Nanobody substitutions against PurS

The target was phosphoribosylformylglycinamidine synthase subunit PurS from Lactobacillales.

Target sequence: MAKQVEIYVTYKPSVFDPQGEAVKNALYRMDYETVKEVRIGKYFELTIEEDNQPIETVIEEICDRLLANIQIETYQYKIMEEVY

Starting nanobody, numbered sequentially along the chain: QVQLQESGGGLVQAGGSLRLSCAASGGTSSIDAIGWFRQAPGKEREFVAASSWSGDLRYYADSVRGRFTISRDNAKNTVYLEMNSLKPEDTAVYYCAADLEDRFLTDDEEDYDFWGQGTQVTVSS

Modelled complex:
């Protein structure tokens, strides 16, 4: 059986997000001055077949080794119902 | 009004395991997420982990990822923090807290509206 996993990767709060700042500045120039902050991140959808290893361990290894640079980014994930 | 009660703390040897419980009562339909925080003597309270109340969204601090697992039992309105490979540095009072606002999981303690009284975890070398 496989599970659907959603992964959200963003910069840590203390890390400057230059793309988010650029978008905020563009919105300000377009007269959307009430937007106070923009943060940009990565979103992944994985279909993971379960094996002998706990699925949480697999997700965290993939994030730590590839999907996120854990020195400057952090991640949250959601495990969905099984996919047939 | 939401009320939270932690339990399961105690004394454990380094390398050991412990499971904390956070039982919620009173207005639990309002809870969006449960967070776990800890405070060691002389230190500021720090984020440990969080999960969504009705979904499986999970968020762990770097220092505990791979060692701690958060889970829930909807039938009992209880969230668990399973702590494995415990270290003396994990010694602290552990608190659970409820975030009532619909948002992504947050590590900012000021975003949590209701707090438990805390349970002591002591890891001996």
């Amino acid at each position: 059986m496989a599970k659907q996993v959603e992964i959200y990767v963003t910069y840590k709060p203390s890390v400057f997000d230059p793309q988010g700042e650029a978008v905020k500045n563009a919105l300000y120039r377009m007269d959307y001055e009430t937007v106070k902050e923009v943060r940009i991140g990565k979103y992944f959808e994985l279909t993971i077949e379960e094996d002998n290893q706990p699925i949480e361990t697999v997700i965290e290894e993939i994030c730590d080794r590839l999907l996120a640079n854990i020195q400057i980014e952090t991640y949250q994930y959601k495990i969905m119902e099984e996919v047939y | 009004q939401v009320q939270l009660q932690e339990s399961g703390g105690g004394l454990v040897q380094a390398g050991g395991s412990l499971r904390l419980s956070c039982a919620a009562s009173g207005g639990t339909s309002s809870i969006d997420a449960i967070g776990w925080f800890r405070q060691a003597p002389g230190k500021e309270r720090e984020f440990v982990a969080a999960s969504s109340w009705s979904g499986d969204l999970r968020y762990y601090a770097d220092s505990v990822r791979g060692r701690f697992t958060i889970s829930r039992d909807n039938a009992k309105n209880t969230v668990y923090l399973e702590m494995n490979s415990l270290k003396p540095e994990d010694t602290a009072v552990y608190y659970c807290a409820a975030d009532l606002e619909d948002r992504f999981l947050t590590d900012d303690e000021e975003d949590y509206d209701f707090w438990g009284q805390g349970t002591q975890v002591t890891v001996s070398s």

Every structure and effect on binding described here was predicted by computation, and none was measured.

Trial 1. The nanobody substitutions Leu57→Tyr/Arg58→Lys/Phe104→Tyr/Leu105→Val were predicted to impair binding severely against the starting design, our first reference. In that reference, CDR2 residue Leu57 lay against the target's Tyr8, Gln76 and Tyr77, while Arg58 formed a salt bridge with target Glu56 and a backbone-to-backbone hydrogen bond with Tyr77. From CDR3, Phe104 rested on target Tyr8, and Leu105 hydrogen-bonded through its backbone to Gln76. The variant could not be placed reliably, and no single substitution could be blamed.

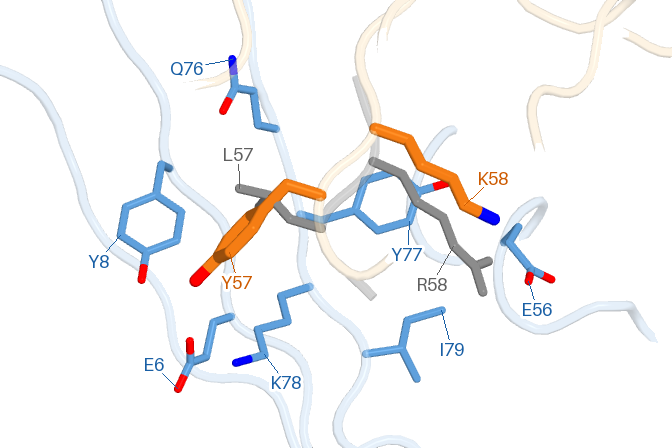
Leu57→Tyr and Arg58→Lys near target Tyr8, Glu56, Gln76 and Tyr77, with old side chains in gray, new ones in orange and target residues in blue. Only one of the repeated predictions is pictured each time, with dashes for its possible hydrogen bonds; a bond that most other predictions lack is treated as absent in the text.

Trial 2. Asp56→Ser, in CDR2, left predicted affinity essentially unchanged. Both side chains only grazed the target's Tyr77, Lys78 and Ile79, suggesting that the aspartate's charge contributed little despite the nearby lysine. The reference stayed as it was.

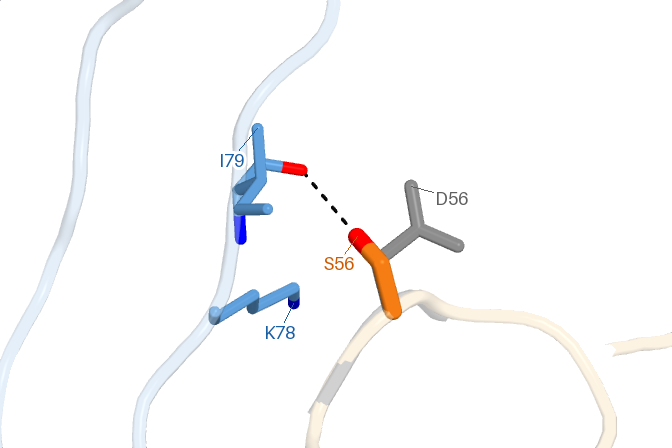
Asp56→Ser beside target Lys78 and Ile79.

Trial 3. Leu57→Phe/Arg58→Pro/Tyr59→Lys/Asp107→Glu was predicted to destabilize the complex greatly, and gave no dependable binding position. Proline has neither a positive charge nor a backbone NH, so it could have upset both the salt bridge to target Glu56 and the pairing with Tyr77. Lysine also replaced the ring that Tyr59 had laid on target Thr74 and Gln76. These possible causes could not be separated.

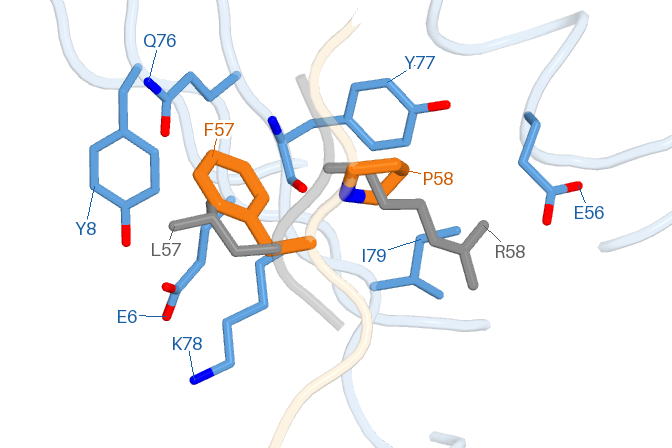
Leu57→Phe and Arg58→Pro, overlaid on the reference pose, near target Tyr8, Glu56 and Tyr77.

Trial 4. Asp107→Glu alone was predicted to improve binding. In CDR3, the aspartate had scarcely reached Pro13 in a target loop, whereas the glutamate settled against it. The charge was the same, so the extra methylene probably supplied useful reach. This design became the reference.

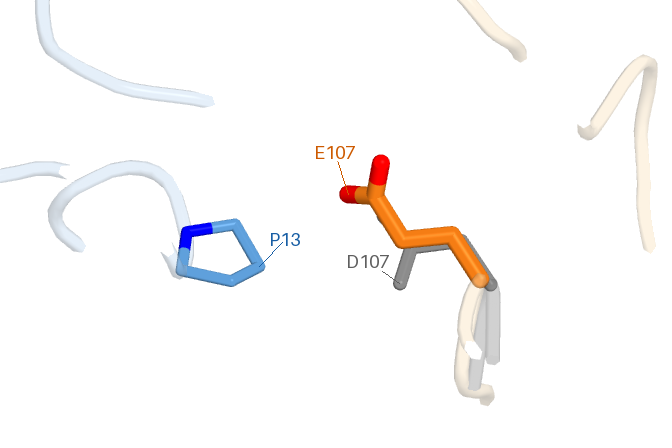
Asp107→Glu beside target Pro13.

Trial 5. With Leu57→Gly/Arg58→Ser/Tyr59→Arg/Leu105→Phe, predicted affinity fell steeply. Nanobody residues 57 to 59 had covered the target strand from Thr74 to Lys78, and Leu105 had met the same strand at Gln76. No trustworthy arrangement emerged for the variant. Removing both the leucine's packing surface at 57 and the charge at 58 was a plausible cause, though not an isolated one.

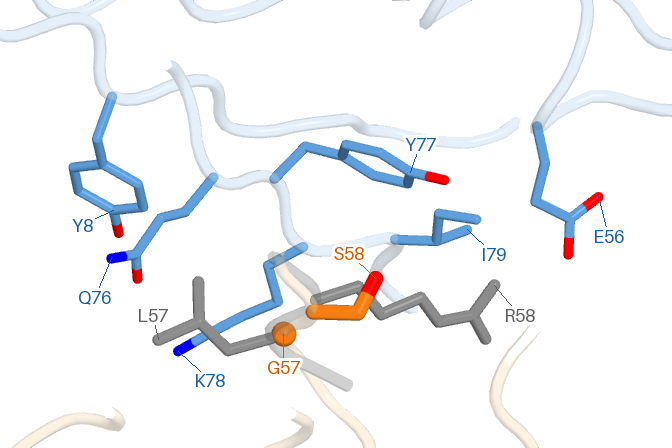
Leu57→Gly and Arg58→Ser, overlaid on the reference pose, near target Tyr8, Glu56 and Tyr77.

Trial 6. Arg58→Trp was predicted to be damaging. Tryptophan kept the backbone hydrogen bond and packing with target Tyr77 and added contact with Ile79, but the salt bridge to Glu56 disappeared. Framework residue Tyr60 also came away from target Tyr77. Extra nonpolar surface apparently could not make up for the charge pair.

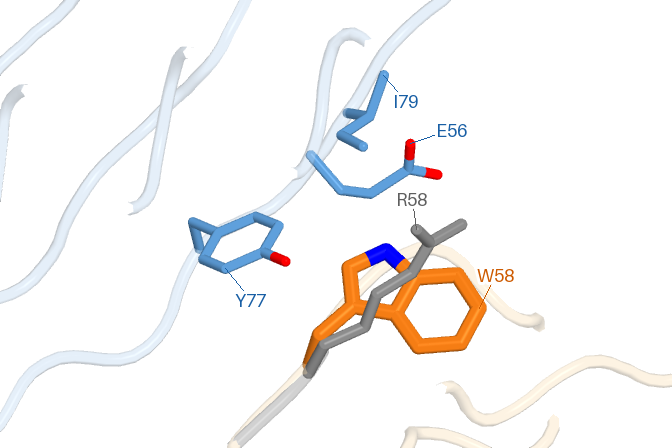
Arg58→Trp among target Glu56, Tyr77 and Ile79.

Trial 7. Leu57→Trp was predicted to be tolerated, with no clear gain or loss. The indole met the same target residues as leucine: Tyr8, Gln76, Tyr77 and Lys78. Elsewhere, nanobody Tyr59 gained contact with target Tyr75, while Tyr60 left Tyr77 and the backbone of Gly66 lost its hydrogen bond to target Glu60. These shifts may have cancelled out, and the reference kept leucine.

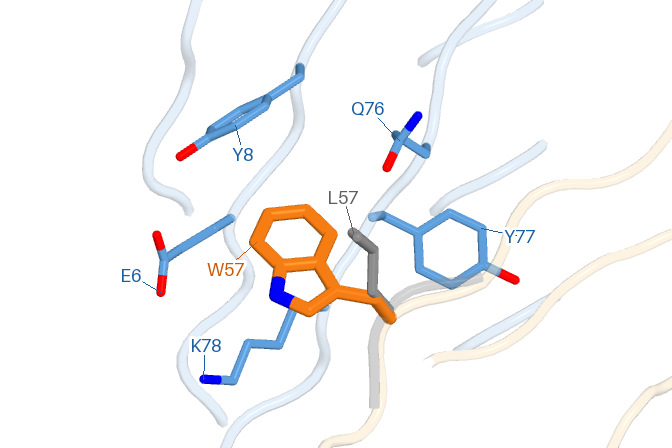
Leu57→Trp against target Tyr8, Gln76, Tyr77 and Lys78.

Trial 8. Asp56→Gln/Leu57→Gln/Tyr59→Leu/Glu107→Asp was predicted to impair binding heavily, leaving the nanobody's placement uncertain. The set put a polar amide where leucine had lain against the target's aromatic Tyr8 and Tyr77, and removed the ring at 59. It also undid the lengthening that had brought residue 107 onto target Pro13. Several losses may have added up.

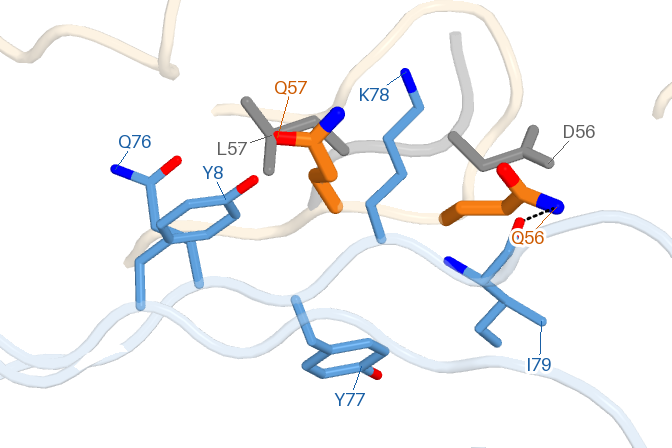
Leu57→Gln and Asp56→Gln near target Tyr8, Tyr77, Lys78 and Ile79.

Trial 9. For Gly55→Asn/Leu57→Trp/Phe104→Leu/Thr106→Ser, predicted affinity rose. Trp57 retained leucine's partners and now extended to target Glu6, Asn55 brushed Lys78, and Leu104 took over the phenylalanine's contact with Tyr8. Residue 106 had no persistent contact in either form. Again, nanobody Tyr59 gained target Tyr75 and Tyr60 lost Tyr77. Since tryptophan alone had been neutral, the gain presumably needed at least one companion substitution. All four entered the reference.

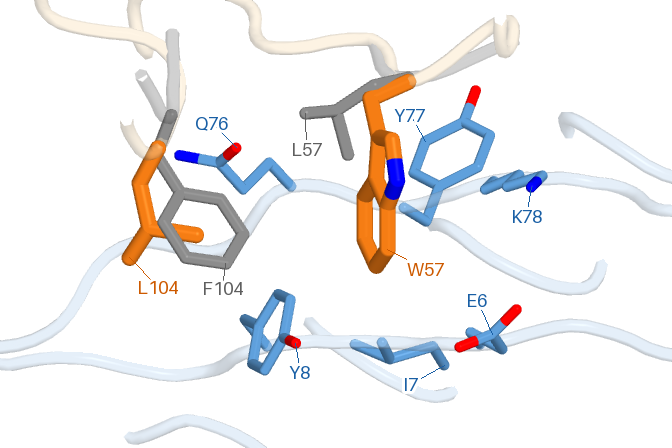
Leu57→Trp and Phe104→Leu near target Glu6, Tyr8, Gln76 and Lys78.

Trial 10. A large drop in predicted affinity followed Asp56→Leu/Leu104→Phe/Leu105→Arg/Glu107→Tyr. Three CDR3 residues that had met target Tyr8, Gln76 and Pro13 changed together, and the complex could no longer be modelled with confidence. Phenylalanine at 104 had worked in earlier references, so the long, charged side chain at 105 and the bulky ring at 107 were likelier suspects.

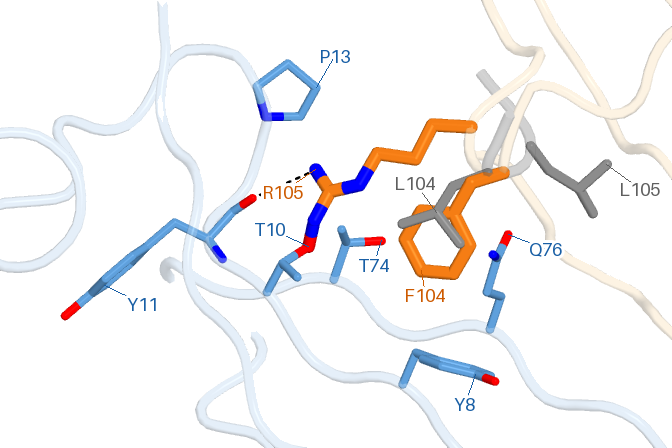
Leu105→Arg and Leu104→Phe near target Tyr8, Pro13, Thr74 and Gln76.

Trial 11. Asn55→Leu/Tyr59→Leu/Leu104→Ile/Leu105→Glu was predicted to be highly damaging. In the reference, Tyr59 spanned target Thr74, Tyr75 and Gln76, and Leu105 also leaned on Gln76. A smaller side chain at 59 and a carboxylate at 105 might have weakened this patch from both loops, but the variant's placement was too uncertain to tell.

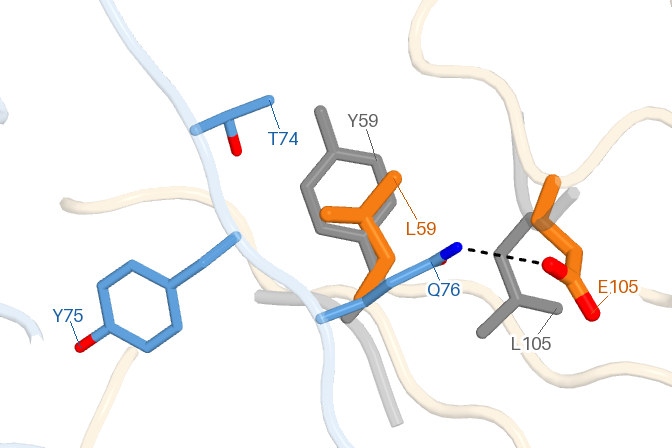
Tyr59→Leu and Leu105→Glu beside target Thr74, Tyr75 and Gln76.

Trial 12. Trp57→Asn/Leu104→Val/Leu105→Pro/Glu107→Ile was predicted to destabilize the complex severely, and yielded no reliable model. Asparagine offered little of the surface that tryptophan had spread over target Glu6, Tyr8 and Gln76 to Lys78. Valine shortened the side chain facing Tyr8, and proline could have distorted the backbone that bonded to Gln76. Their individual effects remained unknown.

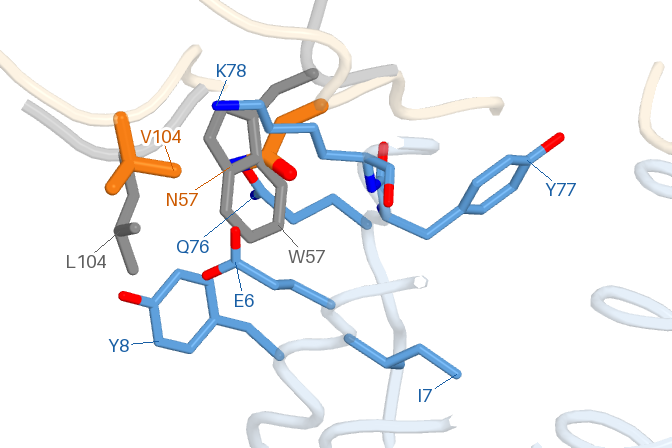
Trp57→Asn and Leu104→Val, overlaid on the reference pose, near target Glu6, Tyr8, Gln76 and Lys78.

Trial 13. Asp56→Phe/Asp99→Arg/Asp102→Glu/Arg103→Gly was predicted to be advantageous. Phe56 only skimmed target Tyr77 and Lys78, and the three CDR3 positions had no lasting target contact before or after. The gains appeared at unchanged residues: Asn55 now pressed against target Lys78, and Leu104 added Gln76. The loops may have settled differently, but the contacts did not reveal which substitution was responsible. The whole set was carried into the reference.

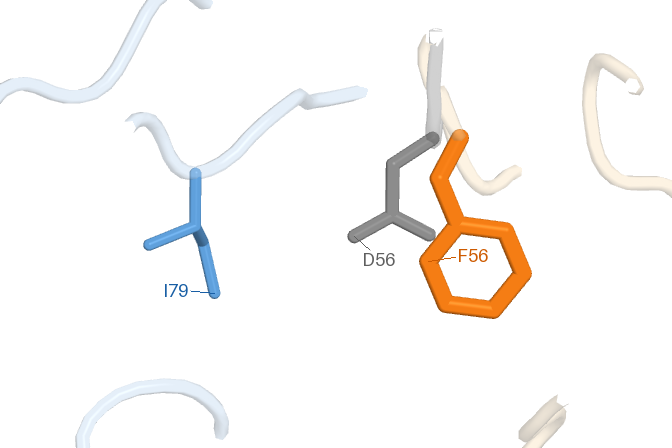
Asp56→Phe beside target Ile79.

Trial 14. Predicted affinity fell sharply with Asn55→Asp/Phe56→Tyr/Tyr59→Ser/Leu105→Gly, and no convincing complex formed in the model. Aspartate might have seemed a good partner for target Lys78, where Asn55 had rested. However, serine and glycine stripped away most of the side-chain surface covering target Thr74 to Gln76, which could have masked any such benefit.

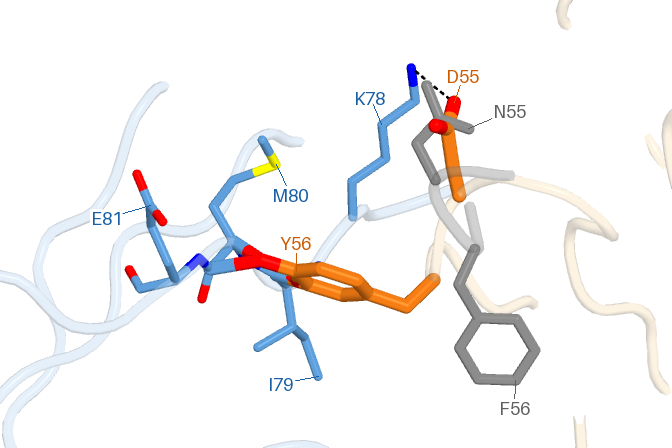
Phe56→Tyr and Asn55→Asp near target Lys78, Ile79, Met80 and Glu81.

Trial 15. Tyr59→Arg was predicted to impair binding. Arginine held on to target Gln76 but lost Thr74 and Tyr75. Framework residue Arg65 gained a salt bridge with target Asp64, which evidently did not compensate. A broad, rigid ring seemed to suit this stretch of strand better than a flexible, charged chain.

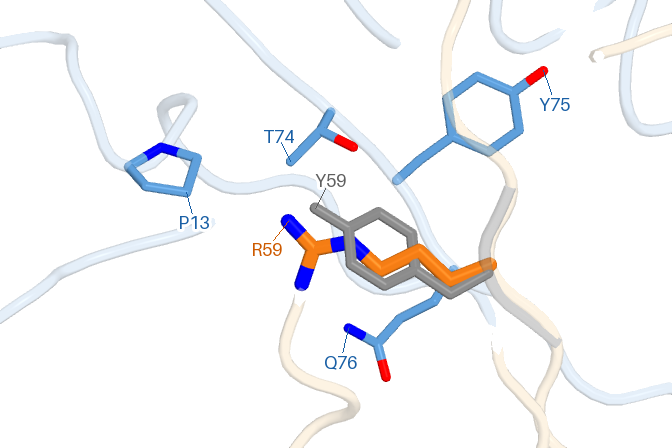
Tyr59→Arg beside target Thr74, Tyr75 and Gln76.

Trial 16. Asn55→Gly/Phe56→Asp/Leu104→Phe/Leu105→Trp was predicted to be very damaging, with no credible placement on the target. The first three substitutions restored starting residues, removing the asparagine that met target Lys78 and the leucine that met Tyr8 and Gln76. Only Trp105 was new, and it may have crowded target Gln76, although it was not tried alone.

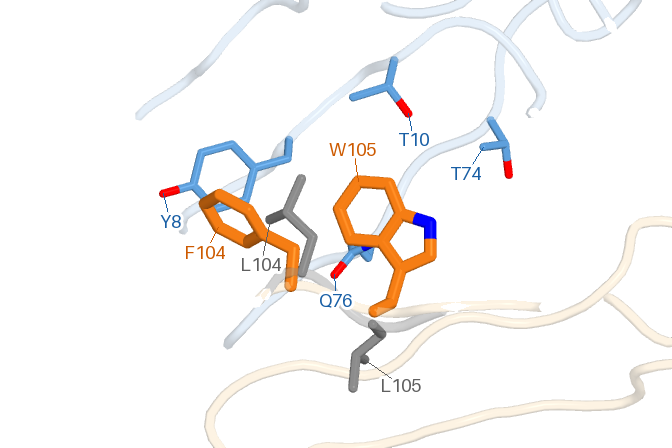
Leu105→Trp and Leu104→Phe, overlaid on the reference pose, near target Tyr8, Thr10, Thr74 and Gln76.

Trial 17. Arg58→Ser was predicted to destabilize the complex. The backbone hydrogen bond with target Tyr77 survived, but the salt bridge to Glu56 and the reference's packing on Ile79 were lost, and nanobody Asn55 slipped from target Lys78. Both a large and a small neutral residue had now fared worse at 58, supporting the inference that the charge pair mattered.

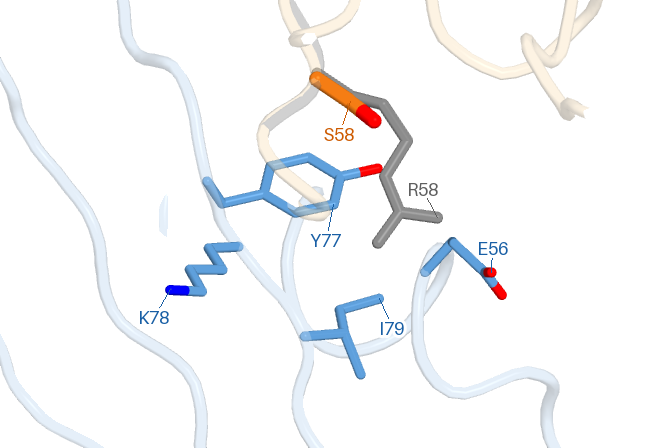
Arg58→Ser among target Glu56, Tyr77, Lys78 and Ile79.

Trial 18. With Asp32→Asn/Phe56→Gly/Leu100→Thr/Leu104→Val, predicted affinity fell. Val104 lost target Tyr8 and only grazed Gln76, while Asn55 traded its packing on target Lys78 for a backbone hydrogen bond. Residue 56 remained marginal, and neither 32 in CDR1 nor 100 in CDR3 made sustained contact. Valine's shorter reach was the most direct explanation, but the other substitutions could have contributed.

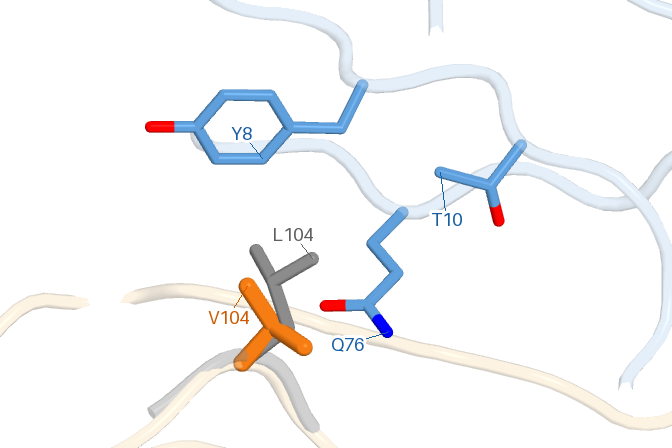
Leu104→Val near target Tyr8, Thr10 and Gln76.

The best design overall was that of trial 13, which also carried the substitutions from trials 4 and 9. It was predicted to bind far better than the starting nanobody, with moderate confidence in the modelled interface.

Final sequence: QVQLQESGGGLVQAGGSLRLSCAASGGTSSIDAIGWFRQAPGKEREFVAASSWSNFWRYYADSVRGRFTISRDNAKNTVYLEMNSLKPEDTAVYYCAARLEEGLLSEDEEDYDFWGQGTQVTVSS

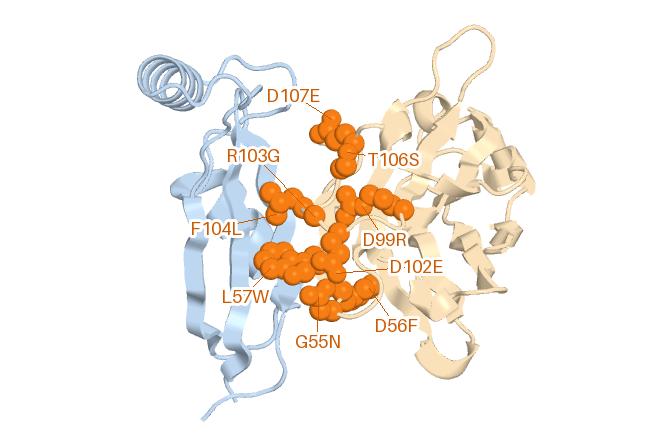
The final complex, with the target in pale blue, the nanobody in pale orange and side chains that differ from the start as orange spheres.

The predictions favored a binder that followed the target strand from Thr74 to Ile79 and covered neighboring Tyr8. Nanobody position 58 paired its backbone with target Tyr77 and preferred arginine, which also reached Glu56. Position 59 favored tyrosine across target Thr74 to Gln76. Position 57 accepted a substantial hydrophobic side chain, leucine or tryptophan, the latter extending to target Glu6 and Ile7 in the final model.

In CDR3, the predictions favored enough hydrophobic reach at 104 to meet target Tyr8, as leucine and phenylalanine had, and glutamate over aspartate at 107 to meet Pro13. Leu105 on target Gln76 looked worth keeping, although it was only ever replaced alongside other residues. Around the edges, Asn55 rested on target Lys78, while framework Asp62 formed a salt bridge with target Lys12 and Arg65 met Glu60 and Tyr75. Position 56 made only slight contact and showed no clear preference.

The predictions argued against removing the charge at 58, trading the ring at 59 for arginine and, less certainly, shortening 104. Above all, they disfavored replacing several of the central contact residues at once with side chains of very different size or polarity.